# Reading an antibody interface with a DUF6924 protein

A phenylalanine sits on a helix of the target, a DUF6924 domain-containing protein from an unclassified Siphonobacter, in a site dotted with acidic side chains. What should an antibody Fv offer such a surface? Every gain, loss or lack of change described here is a computed estimate, as is every structure.

Target sequence: MATIPETEFPLILRTDFSNNDLVNMLYEEALKGNQEDEYTPYVEVLNDQSFEGFTPQDLLKLIPKDYAHNFMFILDSLTIQHPEHPFICLSLSEFTFGETLRFIPKELYILESNLFTANMLFEEFIDKTDIDGIFRATGWYS

Starting Fv: VH: EVQLQQSGPELEKPGASVKISCKASGYTITSYNMNWVKQSNGKSLEWIGNIYKYNGGTSYNQKFKGRATLTVDKSSSTAYMQLKSLTSEDSAVYYCARQDNKIFGLDYWGQGTTLTVSS VL: DIQMTQSPASLSASVGETVTITCRASKNIRKYLAWYQQKQGKSPQLLVYNAKKLAEGVPSRFSGSGSGTQFSLKINSLQPEDFGSYYCQHYVDGKRTFGGGTKLEIK

Predicted structure:
Amino acid sequence: MATIPETEFPLILRTDFSNNDLVNMLYEEALKGNQEDEYTPYVEVLNDQSFEGFTPQDLLKLIPKDYAHNFMFILDSLTIQHPEHPFICLSLSEFTFGETLRFIPKELYILESNLFTANMLFEEFIDKTDIDGIFRATGWYS
Amino acid sequence: EVQLQQSGPELEKPGASVKISCKASGYTITSYNMNWVKQSNGKSLEWIGNIYKYNGGTSYNQKFKGRATLTVDKSSSTAYMQLKSLTSEDSAVYYCARQDNKIFGLDYWGQGTTLTVSS
Amino acid sequence: DIQMTQSPASLSASVGETVTITCRASKNIRKYLAWYQQKQGKSPQLLVYNAKKLAEGVPSRFSGSGSGTQFSLKINSLQPEDFGSYYCQHYVDGKRTFGGGTKLEIK
Repeated sequence: MATIPETEFPLILRTDFSNNDLVNMLYEEALKGNQEDEYTPYVEVLNDQSFEGFTPQDLLKLIPKDYAHNFMFILDSLTIQHPEHPFICLSLSEFTFGETLRFIPKELYILESNLFTANMLFEEFIDKTDIDGIFRATGWYS
Repeated sequence: EVQLQQSGPELEKPGASVKISCKASGYTITSYNMNWVKQSNGKSLEWIGNIYKYNGGTSYNQKFKGRATLTVDKSSSTAYMQLKSLTSEDSAVYYCARQDNKIFGLDYWGQGTTLTVSS
Repeated sequence: DIQMTQSPASLSASVGETVTITCRASKNIRKYLAWYQQKQGKSPQLLVYNAKKLAEGVPSRFSGSGSGTQFSLKINSLQPEDFGSYYCQHYVDGKRTFGGGTKLEIK
């Protein structure tokens, strides 16, 4: 039975195992962070094939009671297939539990830092996604 | 220039409630999260909670949850902290402090409001 | 909850000396640590954020270091205006916990 481990840092959980080379490239891009601000995101990658094909709803059923993290990231089939490779951010926070948004890999550090510190709420990021539901940090840097 | 001007000293009896105000000027109060901090005996600093600029949602230190209520009135550019069921241990200086959006630090503080709770 | 242990509780030093104040977190807080200075009778002021970055207008004689669980604030060439109290603070998981403070007295 697949179980979600207790980890020091939030997870990137992989659910599609069809293209290891692309996935490794996407991990590198997502974990690059922001070099100007000297920020590298603190996440742990979970490449466990027992999660193949799991949806966010499937994963919610596996969240341990008193789980330490208020969010996780998911790399799924759409991440692989879509030309911008958007990951999922799954909220584990009390008031947005189970809500999701998509984001492009290079913006992972924005989500990770603001959600980990709770400087921003999950619903703030939902409101900042583009019309197609993908967070690209549009207008963030200007 | 950014300023946070707090209401004056309060003297209360045990069991009462108090509401401390924090008027913001030099910026739009709903553009930054507002935090409240307690200082006991001129030394110990304790975070009470914050109110999010986004939707007025609040997060509290567990020690104050249920007793402290944080609000913001946009029309008067004023943040409030209400503390109920007062005891002598609530005697302290209370600060409001603005949270910067990019560095997350408390970059501007009010001058403090002294609360004395005595029978 | 994350405990913040700050040391020393008090420190006496002469003008011109270099002093170091330390702060330890009970859990890995990465770089999410700030330092505040509070002069007698005044509100705290932000000195350092994200462990190492100086806040606007802070003199370069102040420096922060550390990550994870161990952090330091260093004041080079101590000046009379540096007298006061110093506090570390983490800001992770939507909470803010202060260290117990260090009172810096000028000899």

Numbering runs sequentially along each chain. Antibody residues are marked heavy or light, and all others belong to the target. Each trial is compared with the reference, the best design so far.

## Heavy CDR2 and the light-chain loops

Heavy Y54 lies against E123, E124 and D127, hydrogen bonding to D127 and the E123 backbone. What does the larger ring of heavy Y54W do? It is expected to hurt. Tryptophan adds contact with L121 but makes neither hydrogen bond, suggesting that extra surface is a poor substitute for the hydroxyl.

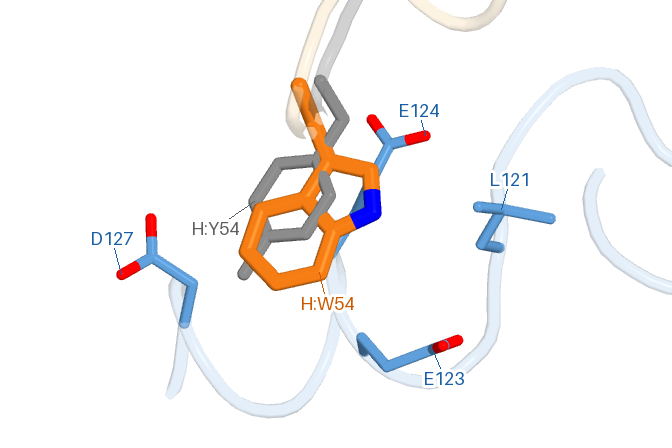
Heavy Y54W, with the old side chain gray, the new one orange, and target L121, E123, E124 and D127 blue. Only one of the repeated predictions is pictured each time, with dashes for its possible hydrogen bonds; the text counts only contacts that most of the models share.

Light R30, in CDR1, rests on F9, Y42 and F116, bonds to the Y42 backbone and forms a salt bridge with E112. How does light R30Y fare? It comes out behind in the prediction. Tyrosine touches the same aromatic residues, so the missing salt bridge and hydrogen bond are the likely cost.

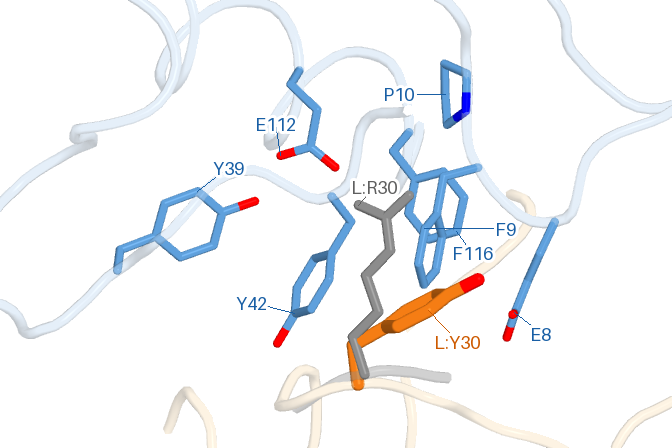
Light R30Y among target F9, Y42, E112 and F116.

Heavy K53 pairs with E124, heavy Y54 bonds to D127, and light Y32 covers S113, F116 and T117. What follows from combining heavy K53I, heavy Y54F and light Y32R? The set is predicted to destabilize the complex severely. No reliable pose emerges, so contacts cannot tell us which swap is responsible.

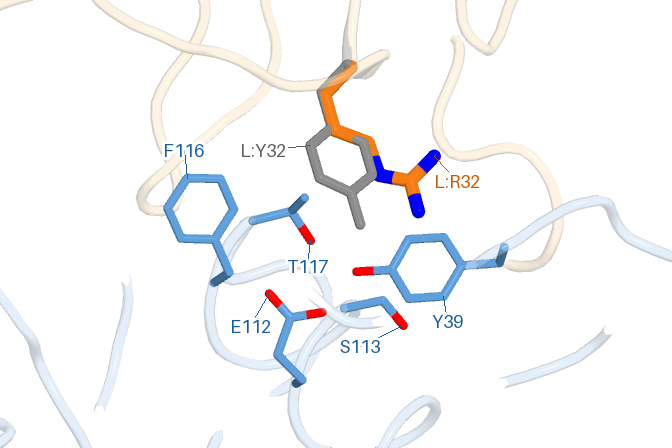
Light Y32R, laid onto the earlier design's pose, near target S113, F116 and T117.

Light N28 hydrogen bonds to E8, light Y32 leans on the F116 helix, and light K53, in CDR2, grazes D37 and E38. What about light N28S, Y32E and K53T together? They underperform in silico. Serine only brushes E8, and threonine D37, while glutamate bonds to Y39 and keeps F116 and T117 but leaves S113. Thinner contact may be the cause, though no swap is isolated.

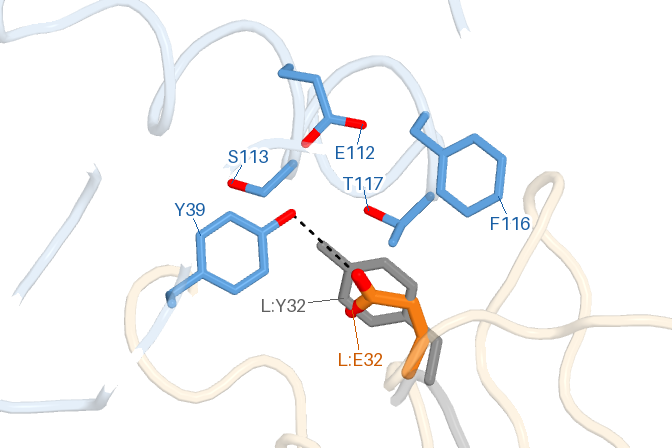
Light Y32E beside target Y39, S113, F116 and T117.

In light CDR3, light Y91 skims T117 and light V92 touches F116. What happens with light Y91E and V92A, plus light N28R at the hydrogen bond to E8? The trio is predicted to improve binding and becomes the reference. Arginine forms a salt bridge with E8, alanine still meets F116, and glutamate makes only glancing contact. Heavy CDR3 also trades hydrogen bonds to N119 for contacts with N114, M120 and W140. The charge pair plausibly contributes, but the credit belongs to the set.

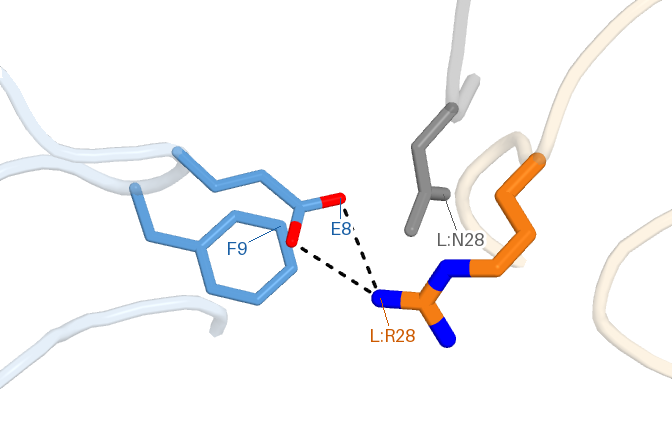
Light N28R next to target E8 and F9.

Light D93 holds F116 through a hydrogen bond between their backbones. What does reversing its charge with light D93R do? This swap is expected to help, and it joins the reference. Arginine keeps that bond, lies against F116 and reaches the A68 backbone. A long, positive side chain probably suits this acidic target better than a short, negative one.

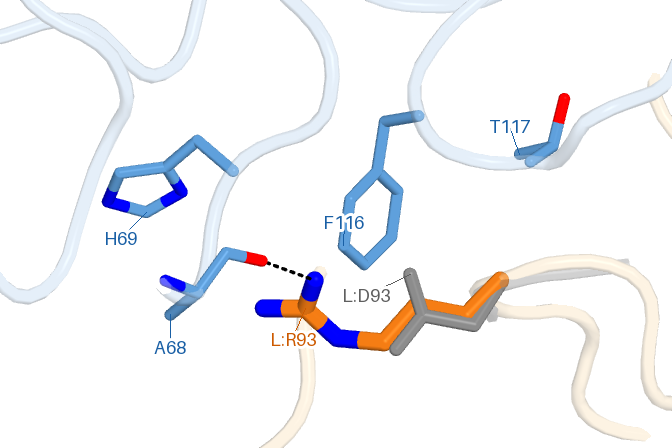
Light D93R with target A68, H69, F116 and T117.

## The CDR3 loops

Heavy F104 nestles against S113, N114, T117 and N119. How is the added hydroxyl of heavy F104Y received? It is predicted to impair binding. The ring leaves those partners for Y39, and light K53 loses a salt bridge to D37. The snug original fit may not accommodate a hydroxyl without rearrangement.

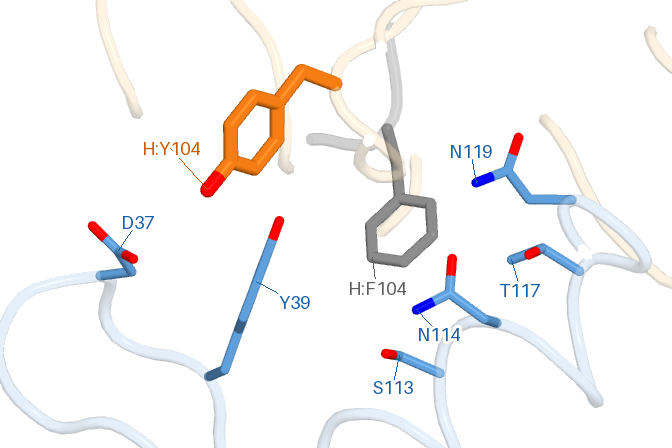
Heavy F104Y amid target Y39, S113, N114, T117 and N119.

With heavy F104 on that same patch, light R28 paired with E8 and light R93 touching A68 and F116, what comes of heavy F104T, light R28N and light R93S? The variant falls far behind in the prediction. Threonine scarcely reaches T117 and N119, asparagine offers E8 only a hydrogen bond, and serine retains just the backbone bond to F116. Each shorter side chain gives something up, and any could contribute.

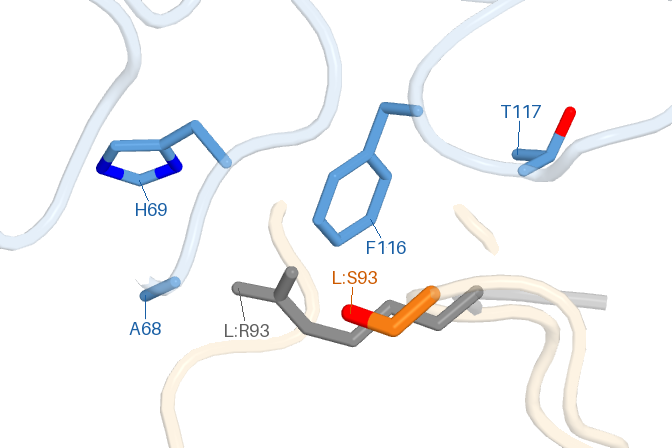
Light R93S near target A68, H69, F116 and T117.

Light E91 contacts T117, light A92 contacts F116, and light R96 hardly meets N119. Where do light E91R, A92V and R96L lead? Together they are expected to hurt badly. Arginine gains a bond to the T117 backbone, but valine only grazes F116 and leucine has no lasting target contact. These modest changes do not readily explain so large a drop.

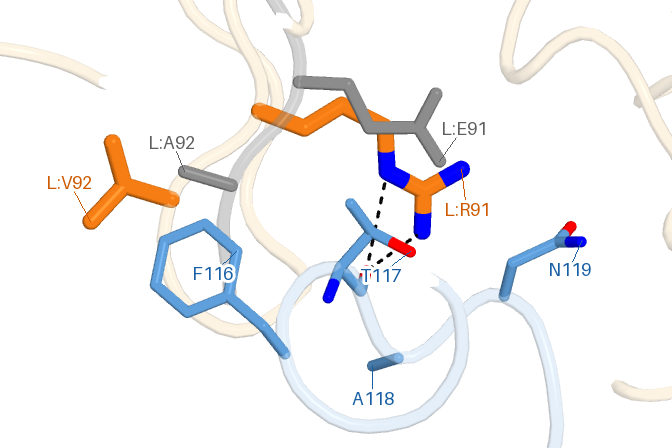
Light E91R and A92V alongside target F116, T117, A118 and N119.

## Around target F116 and N119

In the current reference, light R30 still spans F9, Y42 and F116 and pairs with E112. How does light R30Y behave in this setting? It underperforms sharply in silico. Tyrosine keeps the aromatic contacts and bonds to the E8 backbone, but the salt bridge disappears, and light K31 and Y32 lose hold of Y42. Both trials of this swap point to the value of a positive charge near E112.

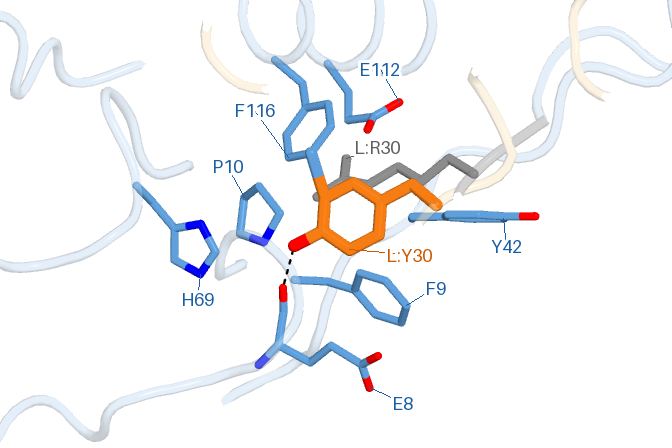
Light R30Y with target E8, F9, Y42, E112 and F116.

Heavy Y54 lines E123, E124 and D127, heavy F104 sits by N114 and T117, and light G94 shares a backbone bond with T117. What is the effect of heavy Y54Q, heavy F104Y and light G94N? They are predicted to destabilize the complex greatly. Glutamine keeps the D127 bond but packs only against E124, while asparagine touches A118 and loses the T117 bond. Tyrosine now bonds to S113 and N114, apparently too little to offset the costs.

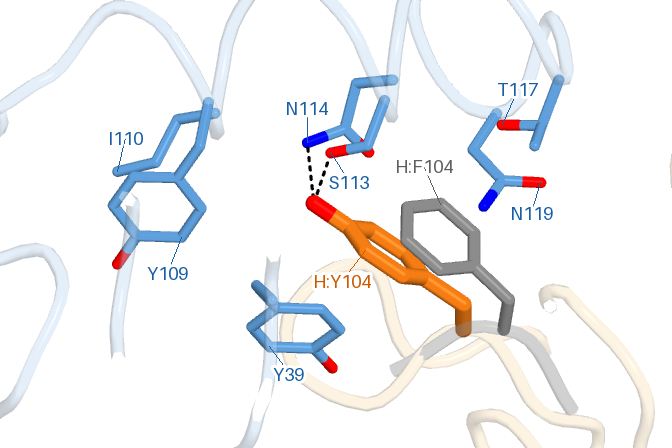
Heavy F104Y beside target Y39, S113, N114 and N119.

Heavy N33, in CDR1, hydrogen bonds to the N119 backbone. What does a ring bring in heavy N33H? Binding is predicted to be strongly impaired. Histidine keeps that bond and adds contact with N119, yet heavy Y52 loses its bond to the A118 backbone. The bulkier residue may disturb its neighbor.

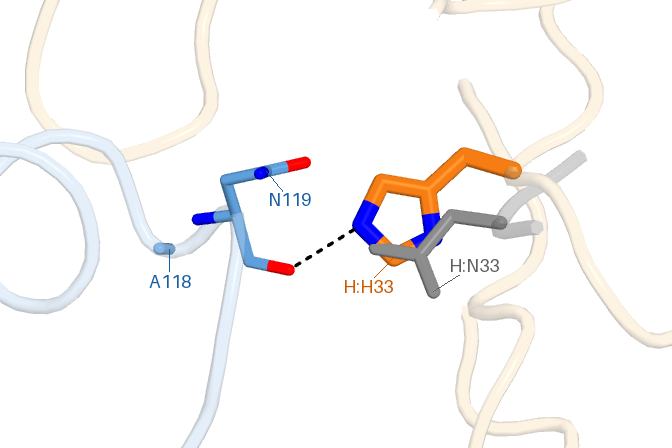
Heavy N33H facing target A118 and N119.

Light R96 makes only passing contact with N119. What if light R96G removes the side chain? The design comes out far behind in the prediction. Glycine makes no steady target contact, and light Y32 loses Y42 and a bond to E112. Direct contact does not explain the result, but arginine may support the loop's shape, a role that leucine could also have failed to fill.

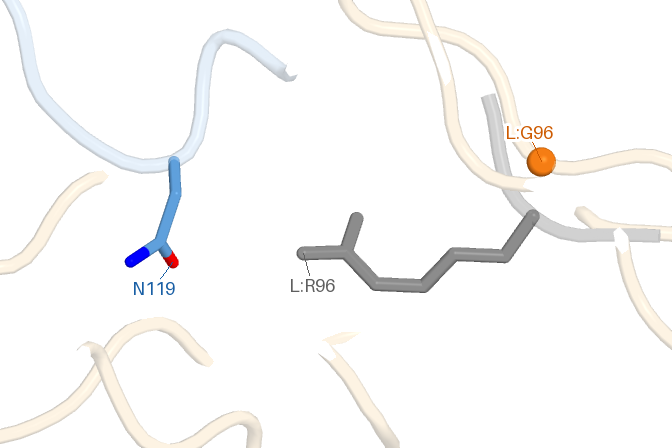
Light R96G near target N119.

Heavy N33 bonds to the N119 backbone, heavy F104 and light Y32 both meet S113 and T117, and light Y32 also touches Y42, E112 and F116. How do heavy N33D, heavy F104T and light Y32K perform? They are expected to hurt severely. The complex has no dependable pose, so the loss of both rings is only a possible explanation.

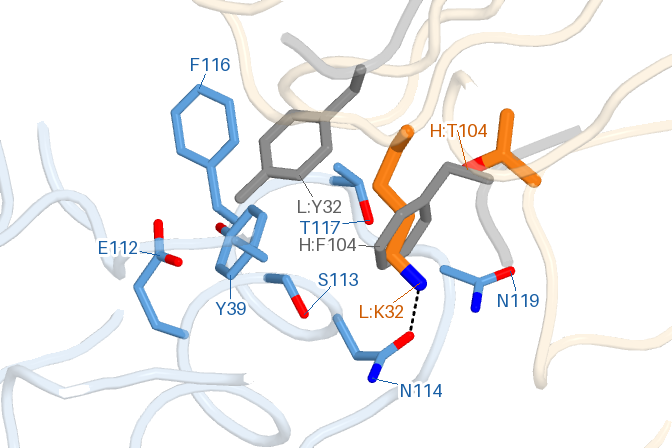
Light Y32K and heavy F104T around target E112, S113, F116, T117 and N119.

## The whole interface

The best design carries light N28R, Y91E, V92A and D93R. It far outperforms the start in silico, with a confidently predicted interface.

Final Fv: VH: EVQLQQSGPELEKPGASVKISCKASGYTITSYNMNWVKQSNGKSLEWIGNIYKYNGGTSYNQKFKGRATLTVDKSSSTAYMQLKSLTSEDSAVYYCARQDNKIFGLDYWGQGTTLTVSS VL: DIQMTQSPASLSASVGETVTITCRASKRIRKYLAWYQQKQGKSPQLLVYNAKKLAEGVPSRFSGSGSGTQFSLKINSLQPEDFGSYYCQHEARGKRTFGGGTKLEIK

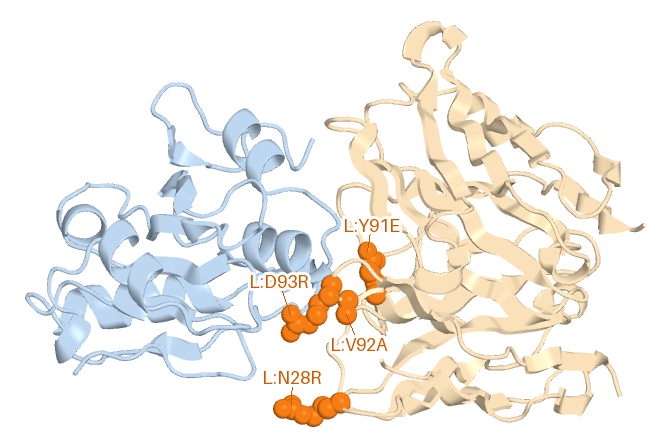
The final complex, with the target pale blue, the binder pale orange and the changed side chains as orange spheres.

The predictions favor positive side chains facing the target's acids: light R30 at E112 and, less directly tested, light R28 at E8 and heavy K53 at E124. Around F116 and T117, they favor arginine at light 93, with tyrosine at light 32, glutamate at light 91, alanine at light 92 and glycine at light 94 supported only by combined swaps. On the heavy chain, they prefer compact N33 at the N119 backbone, the plain ring of F104 by target N114, and Y54 to both pack and hydrogen bond at target D127.

They disfavor enlarging these heavy-chain residues, trading the E112 salt bridge for a ring, and removing light R96, however little of the target it touches.